The target is a helix-turn-helix transcriptional regulator from Micrococcales, possibly just one domain of it.

Target sequence: MIMKLSELQSHDATIRERQEDDPEYAAEAERLALAGAVSLAVVRYRAQHNLTQTAFGRMLNWKQPQVARLERGDTVPSLDSLQRLARVGVIEVHIEQQATYVRALAAS

Starting nanobody, numbered sequentially along the chain rather than by an antibody scheme: QVQLQESGGGLVQPGGSLRLSCIASGRTSSIHVTGWFRQVPGKERTFVSGILWGSGITYYVNSVKGRFTISRDRAKNTVYLQMNSLKPEDTAVYYCAADTGDDGNLYWGQGTQVTVSS

Here is the predicted structure of the unmutated complex.
Amino acid sequence: MIMKLSELQSHDATIRERQEDDPEYAAEAERLALAGAVSLAVVRYRAQHNLTQTAFGRMLNWKQPQVARLERGDTVPSLDSLQRLARVGVIEVHIEQQATYVRALAAS
Amino acid sequence: QVQLQESGGGLVQPGGSLRLSCIASGRTSSIHVTGWFRQVPGKERTFVSGILWGSGITYYVNSVKGRFTISRDRAKNTVYLQMNSLKPEDTAVYYCAADTGDDGNLYWGQGTQVTVSS
Repeated sequence: MIMKLSELQSHDATIRERQEDDPEYAAEAERLALAGAVSLAVVRYRAQHNLTQTAFGRMLNWKQPQVARLERGDTVPSLDSLQRLARVGVIEVHIEQQATYVRALAAS
Repeated sequence: QVQLQESGGGLVQPGGSLRLSCIASGRTSSIHVTGWFRQVPGKERTFVSGILWGSGITYYVNSVKGRFTISRDRAKNTVYLQMNSLKPEDTAVYYCAADTGDDGNLYWGQGTQVTVSS
């Protein structure tokens, strides 16, 4: 399943119309959409595997507050964080000329 | 501590609609993410849709896009799932879930049955 930035922002069309004419607002909207996509992928993964934030954090060599911060979805994860999530099978990261997005992976 | 209660399930014909509600109580200010999962007997619980509590950013699995709409009313501490164009394969127990950053727990409601049958 692939989460695209446009799919994450479909409910705010009126506000997005004005902000899409401003590069600074467009860049911020894209950043928040990526952060949100990662948050939802992690929450989905933990729910599917019946994991607490602490137990999930051990898989990534993170402490619970780092997982909680990621799950808030208000800051873009670092490249290192994205790589860790990808290695344990939570997401795939796609970096393309026109978009950066993540794909939430089901338990394989 | 967060408590969740689902409602709005029932029996509906294919093509019909239902609106599920999930009311949160307790330490609701700590909720970051809410969403809906569903479970068919004998199978694992699967994700349906989620919404970030602050920003309102939503996410849907492909099988429900265009048919289901998640929303929230922050004043009422309620998340909704509007389900349109229902199909027999949507038959499941639907669970509301909330994720908080304070205590590391994922909170679940008790579920509401949705049955789509002619």

All structures and binding effects here are computational predictions, with no experimental measurement behind them.

What happens when the nanobody's isoleucine 57, in CDR2, is changed to phenylalanine? Predicted affinity increases, and this design becomes the running best. Ile57 rests against the target's Leu32, whereas the ring lies across Ala33, Gly36, Ala37 and Leu40. Alanine and glycine leave a shallow, nonpolar face on a helix, which probably suits a flat aromatic group.

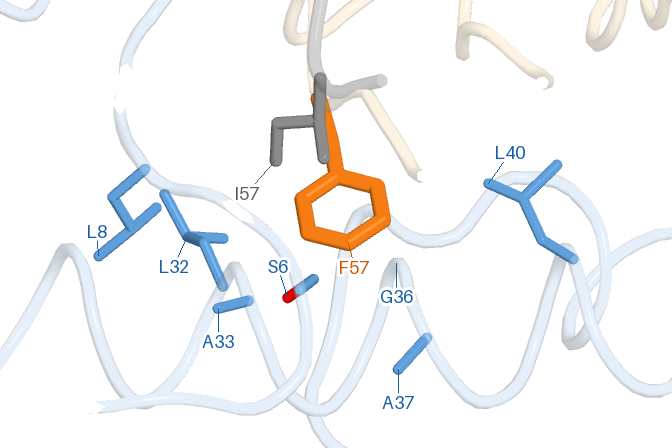
Isoleucine 57 to phenylalanine near Leu32, Ala33, Gly36, Ala37 and Leu40, with the old side chain gray, the new one orange and target residues blue. Dashes in these pictures mark polar contacts in a single prediction; the text follows the consensus of the predictions, so the two can differ.

How does phenylalanine 57 to methionine compare? The calculation disfavors it, so Phe57 stays. Methionine keeps the target's Ala33 and Gly36 but loses Ala37 and Leu40. A flexible chain seems to fit this face less well than the ring.

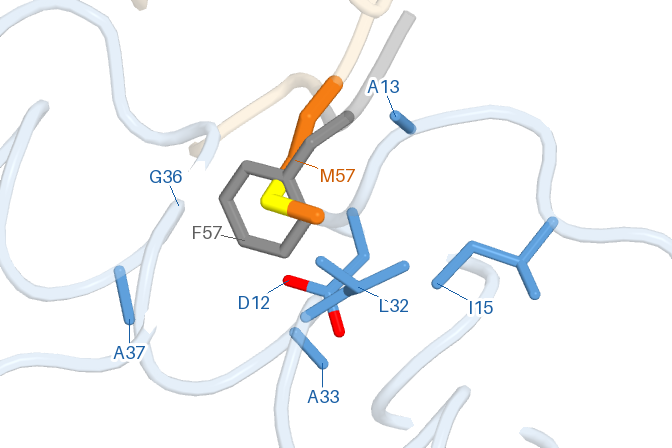
Phenylalanine 57 to methionine, with target Ala33, Gly36 and Ala37.

In CDR3, what does glycine 101 to threonine do? Predicted affinity decreases, and the edit is dropped. The glycine backbone hydrogen-bonds to the target's Gln64, which threonine only grazes. A branched side chain may restrict the backbone shape that allows this bond.

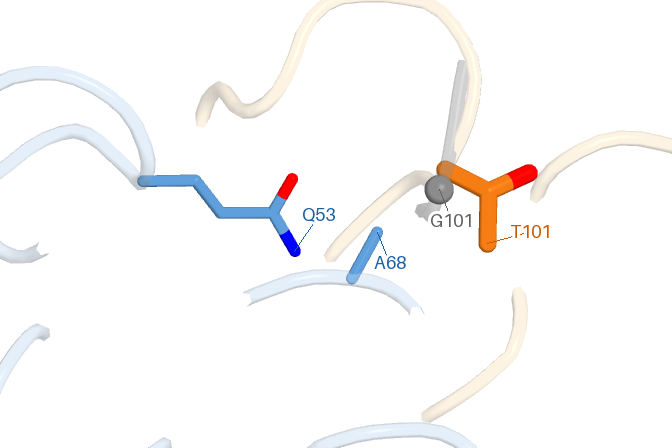
Glycine 101 to threonine, with target Gln53 and Ala68.

What follows from changing valine 33, in CDR1, to glutamate? Predicted affinity decreases sharply, and valine is kept. Val33 sits against the target's Val43, but the variant cannot be placed reliably, so its contacts are unknown. A longer, charged side chain plausibly fits poorly in this nonpolar spot.

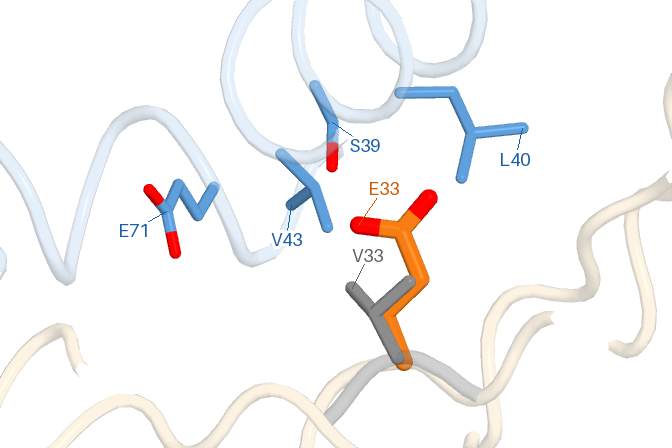
Valine 33 to glutamate, laid onto the earlier pose, with target Ser39, Leu40, Val43 and Glu71.

How does the calculation treat glycine 104 to threonine, in CDR3? It favors the edit, which joins Phe57 in the running best. The glycine's backbone hydrogen bonds to the target's Arg46 and Gln53 give way to light contact with Arg46 and Thr52. Next door, however, the nanobody's Asp103 gains hydrogen bonds to the backbone of Gln53 and Thr54 and to the Thr54 side chain. The benefit may come from a rearranged loop more than from threonine's own contacts.

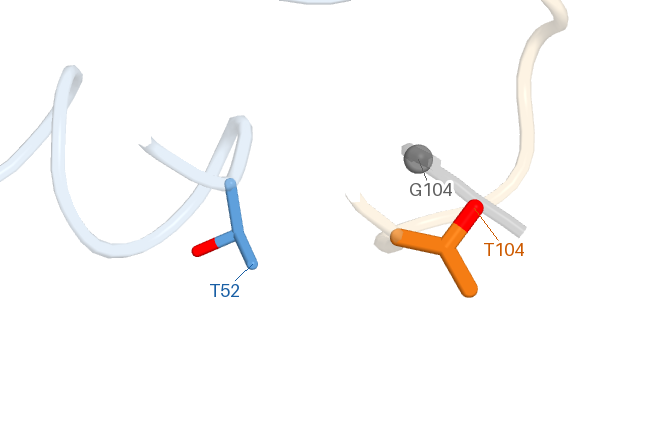
Glycine 104 to threonine near target Thr52, with the old binder laid onto the new pose.

What is the effect of glycine 50 to arginine, in CDR2? The edit is strongly disfavored by the calculation and discarded. Gly50 just brushes the target's Leu40, and with arginine no dependable binding arrangement emerges. There is probably too little room for the side chain.

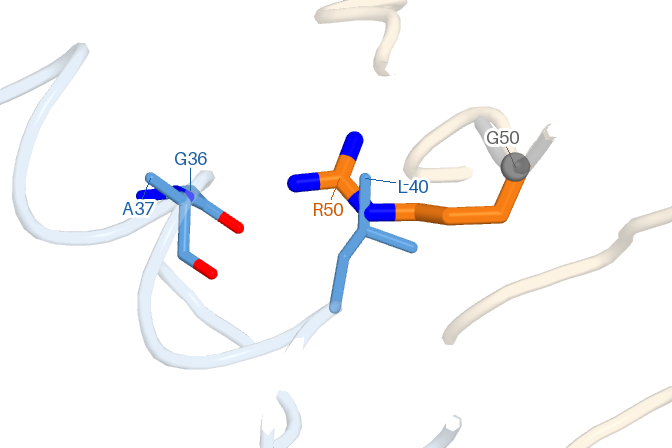
Glycine 50 to arginine, laid onto the earlier pose, with target Gly36, Ala37 and Leu40.

Where does phenylalanine 57 to glycine leave the design? Predicted affinity is about the same, and the running best keeps Phe57. Glycine makes no lasting target contact, and the nanobody's Leu52 loses Ser39 and Gly73. Yet its Phe47 now reaches Leu40, while Tyr59 lies against Gly36 and hydrogen-bonds to the Ala33 backbone. These neighbors appear to cover for the missing ring, so a large residue at 57 is not the only way to engage this helix.

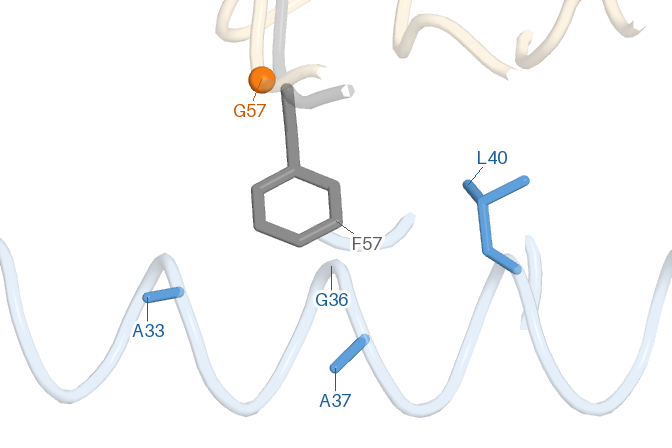
Phenylalanine 57 to glycine, with target Ala33, Gly36, Ala37 and Leu40.

With Thr104 in place, how does glycine 101 to threonine fare? Predicted affinity is essentially unchanged, and Gly101 remains. The backbone bond to the target's Gln64 again disappears, as does a bond from the nanobody's Asn105 to Asn50. Meanwhile His32 trades contact with Arg72 for a hydrogen bond to Glu71, and the Thr104 backbone bonds to Arg46. These gains may offset the losses, suggesting that an edit's cost depends on the surrounding loop.

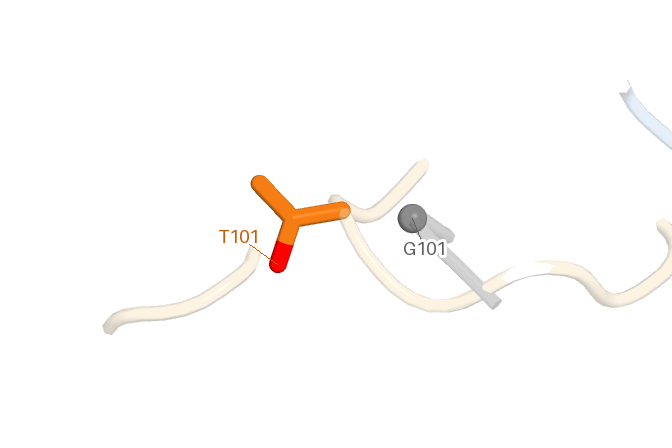
Glycine 101 to threonine, with no target residue close enough to draw.

What about leucine 106 to glutamate, in CDR3? A large decrease in predicted affinity rules out carrying it forward. Leu106 nestles against the target's Val43 and Ala47, while the variant's placement is too uncertain to interpret. Although Arg46 is nearby, a carboxylate is likely a poor substitute for leucine on this hydrophobic patch.

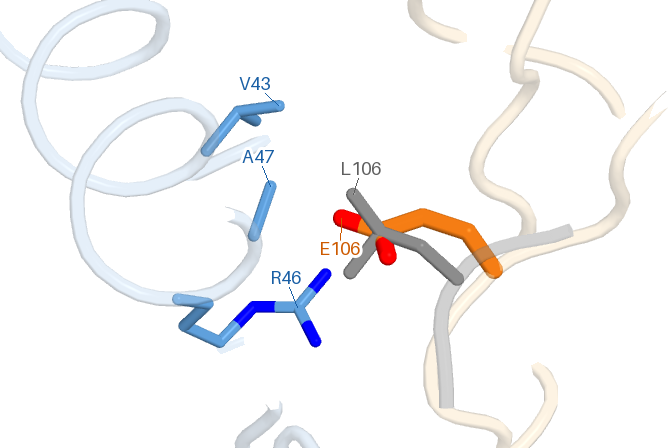
Leucine 106 to glutamate, with target Val43, Arg46 and Ala47.

What does aspartate 99 to serine, also in CDR3, bring? Predicted affinity increases, and Ser99 enters the running best. Aspartate touches the target's Val43 and forms a salt bridge with Arg46, but it also lies near the negative Glu71. Serine gives up both contacts and hydrogen-bonds to Glu71 instead. The backbones of the nanobody's Thr100 and Thr104 gain bonds to Gln53 and Arg46, respectively, though Asn105 loses its bond to Asn50. Relieving the repulsion and adding these bonds apparently outweighs losing a salt bridge.

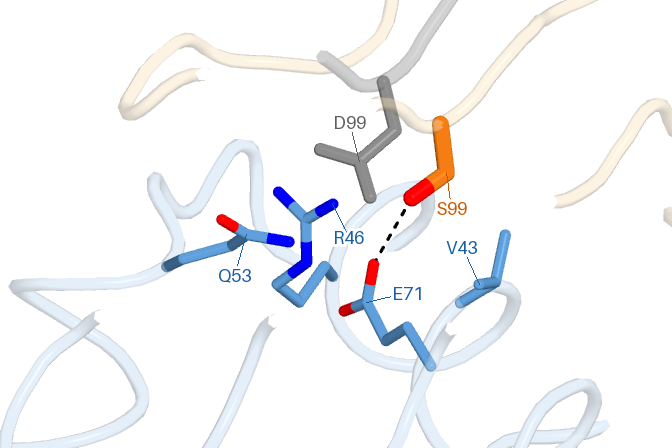
Aspartate 99 to serine, with target Val43, Arg46, Gln53 and Glu71.

How does glycine 50 to serine turn out? The calculation strongly disfavors it, and glycine stays. Serine makes fuller contact with the target's Leu40, the nanobody's Val33 also reaches Leu40, and Ser99 meets Val43, while Leu52 loses Ser39. These contacts do not explain so large a penalty. Perhaps even a small side chain crowds this position.

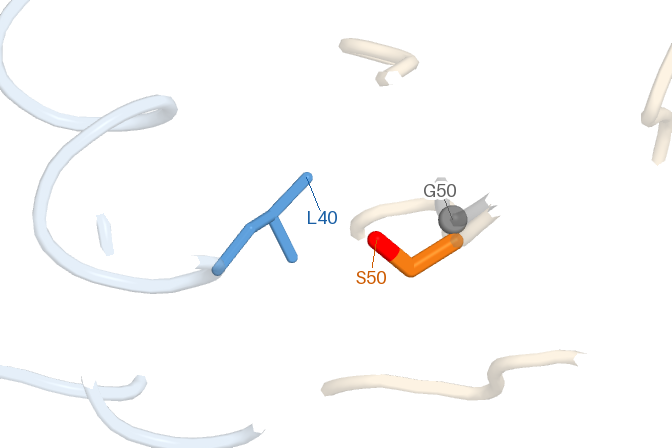
Glycine 50 to serine, with target Leu40.

And glycine 50 to arginine, on the design carrying Ser99? Predicted affinity again decreases steeply, leaving the running best as it is. The glycine's light touch on the target's Leu40 gives way to a complex that cannot be modelled with confidence. Together with serine, this suggests that the position needs to stay free of a side chain.

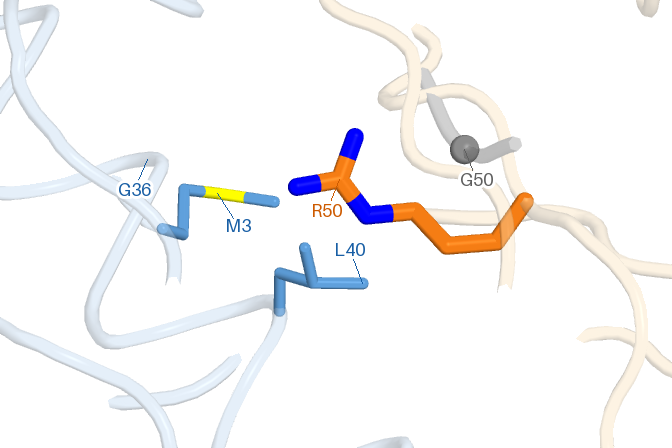
Glycine 50 to arginine, laid out with target Met3, Gly36 and Leu40.

What results from leucine 52 to tyrosine, in CDR2? This edit is heavily disfavored by the calculation and is not kept. Leucine contacts the target's Gly36, Ser39, Leu40 and Gly73. Tyrosine exchanges Leu40 for Arg72 and hydrogen-bonds to the backbones of Arg72 and Gly73, but the whole nanobody shifts. Its Val33 gains Ser39 and Leu40 and Tyr59 bonds to Arg44, while Phe57 loses Ala33 and Gly36 and Thr100 loses its bond to Gln53. The larger ring seems to win new bonds at the expense of the overall fit.

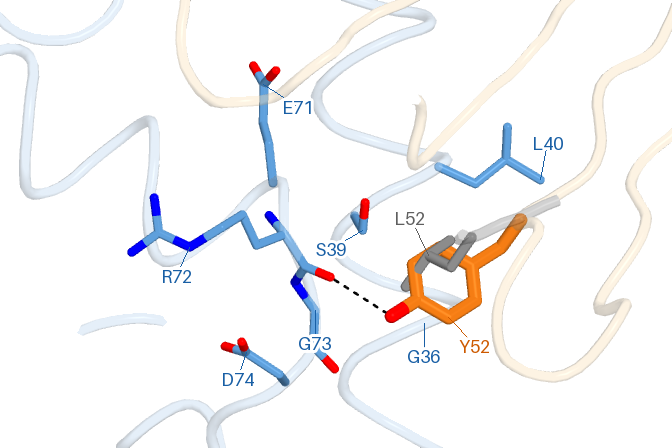
Leucine 52 to tyrosine, with target Gly36, Ser39, Leu40, Arg72 and Gly73.

Back in CDR3, what does aspartate 102 to glutamine change? Predicted affinity holds about level, so Asp102 is retained. Both side chains only skim the target's Gln53 and Gln64, and the charge here seems to matter little.

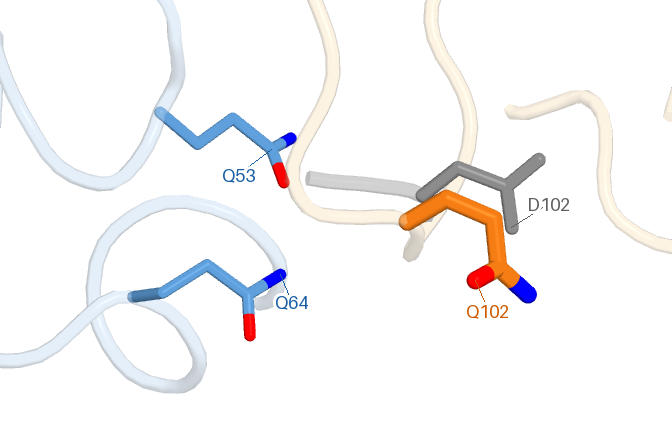
Aspartate 102 to glutamine, with target Gln53 and Gln64.

How about aspartate 102 to glutamate? The calculation has no clear preference, and aspartate stays. The faint contacts with the target's Gln53 and Gln64 vanish at no evident cost, as expected for a position on the margin of the interface.

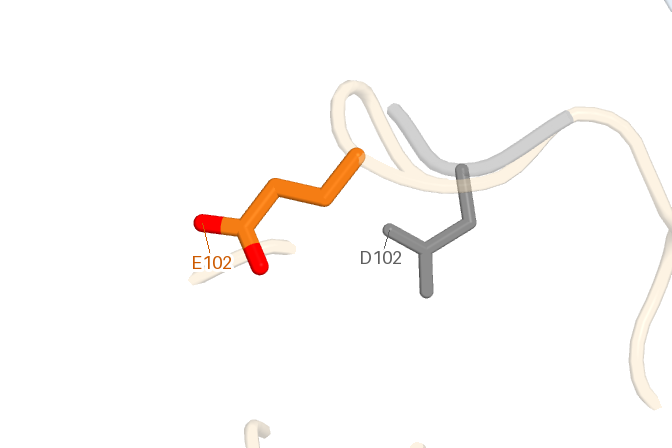
Aspartate 102 to glutamate, with no target residue near enough to show.

What comes of glycine 56 to aspartate, in CDR2? It leaves predicted affinity much the same and is not adopted. Neither residue makes sustained contact with the target, so the added charge presumably faces solvent.

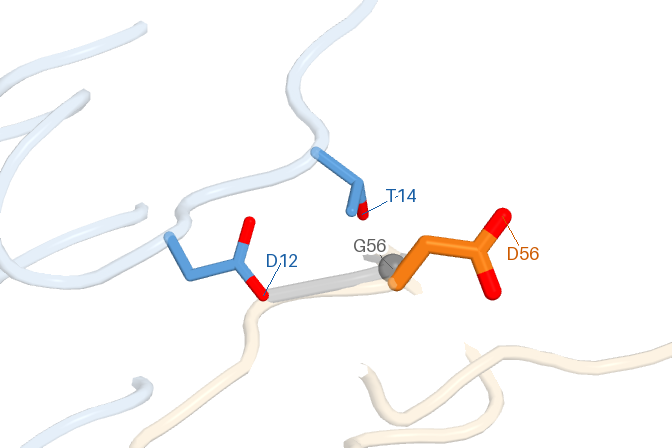
Glycine 56 to aspartate, with target Asp12 and Thr14.

How does valine 33 to methionine perform? Predicted affinity decreases greatly, and Val33 remains. Methionine keeps the target's Val43 and adds Leu40, so contacts alone do not account for the loss. Since glutamate is also disfavored, the position may need valine's compact, branched shape as well as its nonpolar character.

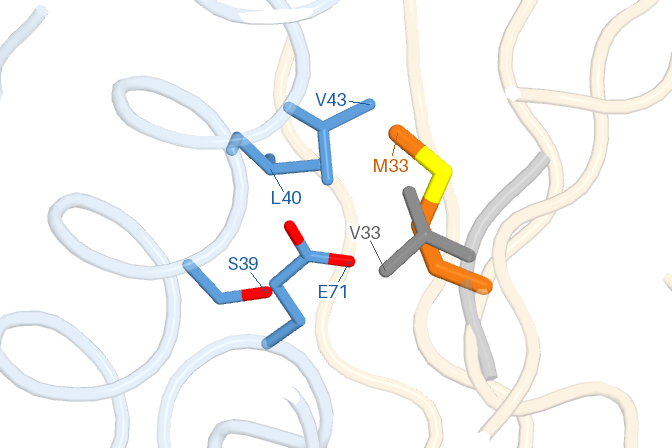
Valine 33 to methionine, with target Ser39, Leu40, Val43 and Glu71.

What does aspartate 103 to tyrosine do in CDR3? Predicted affinity hardly moves, and the running best keeps Asp103. Tyrosine gives up the hydrogen bonds to the target's Gln53 and Thr54 and only brushes Gln53 and Gln64, while the nanobody's Ser99 gains contact with Val43. The contacts do not readily explain the tie, which cautions against crediting Asp103's bonds alone for the earlier gain with Thr104.

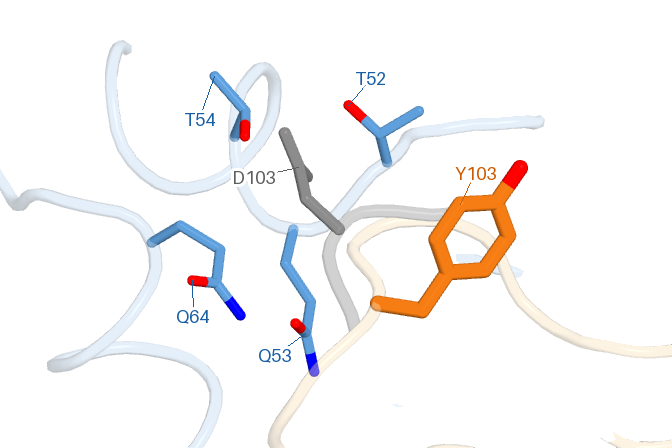
Aspartate 103 to tyrosine, with target Thr52, Gln53, Thr54 and Gln64.

The best design overall combines isoleucine 57 to phenylalanine, glycine 104 to threonine and aspartate 99 to serine. The calculation favors it by a wide margin over the start and models its interface with confidence.

Final sequence: QVQLQESGGGLVQPGGSLRLSCIASGRTSSIHVTGWFRQVPGKERTFVSGILWGSGFTYYVNSVKGRFTISRDRAKNTVYLQMNSLKPEDTAVYYCAASTGDDTNLYWGQGTQVTVSS

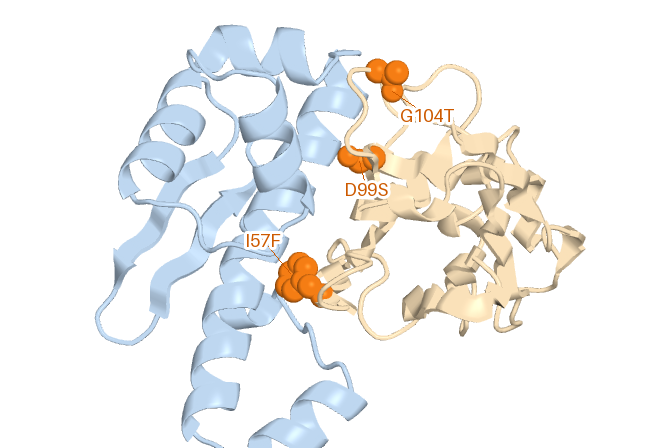
The final complex, with the target pale blue, the nanobody pale orange and side chains that differ from the start as orange spheres.

The predictions favor a binder that covers the target's helical face from Ala33 to Ala47 with well-fitted nonpolar side chains. On the nanobody, that means compact Val33 against Val43, Leu52 against Gly36, Ser39, Leu40 and Gly73, and Leu106 against Val43 and Ala47, with glycine at 50 leaving room for Leu40. At 57, phenylalanine is preferred to isoleucine or methionine, though glycine does about as well. Framework residues Phe37 and Trp108 add contact with Ala47, and Phe47 with Arg44.

In CDR3, the predictions favor a small, neutral hydrogen-bond donor at 99 facing the target's Glu71, and threonine at 104, in a loop whose backbone bonds to Arg46, Gln53 and Gln64. Positions 56, 102 and 103 tolerate the substitutions tried, and threonine at 101 brings no gain. The edits to avoid, by these calculations, are a negative charge at 33, 99 or 106, longer or bulkier residues at 33 and 52, and a side chain at 50, even when they add contacts.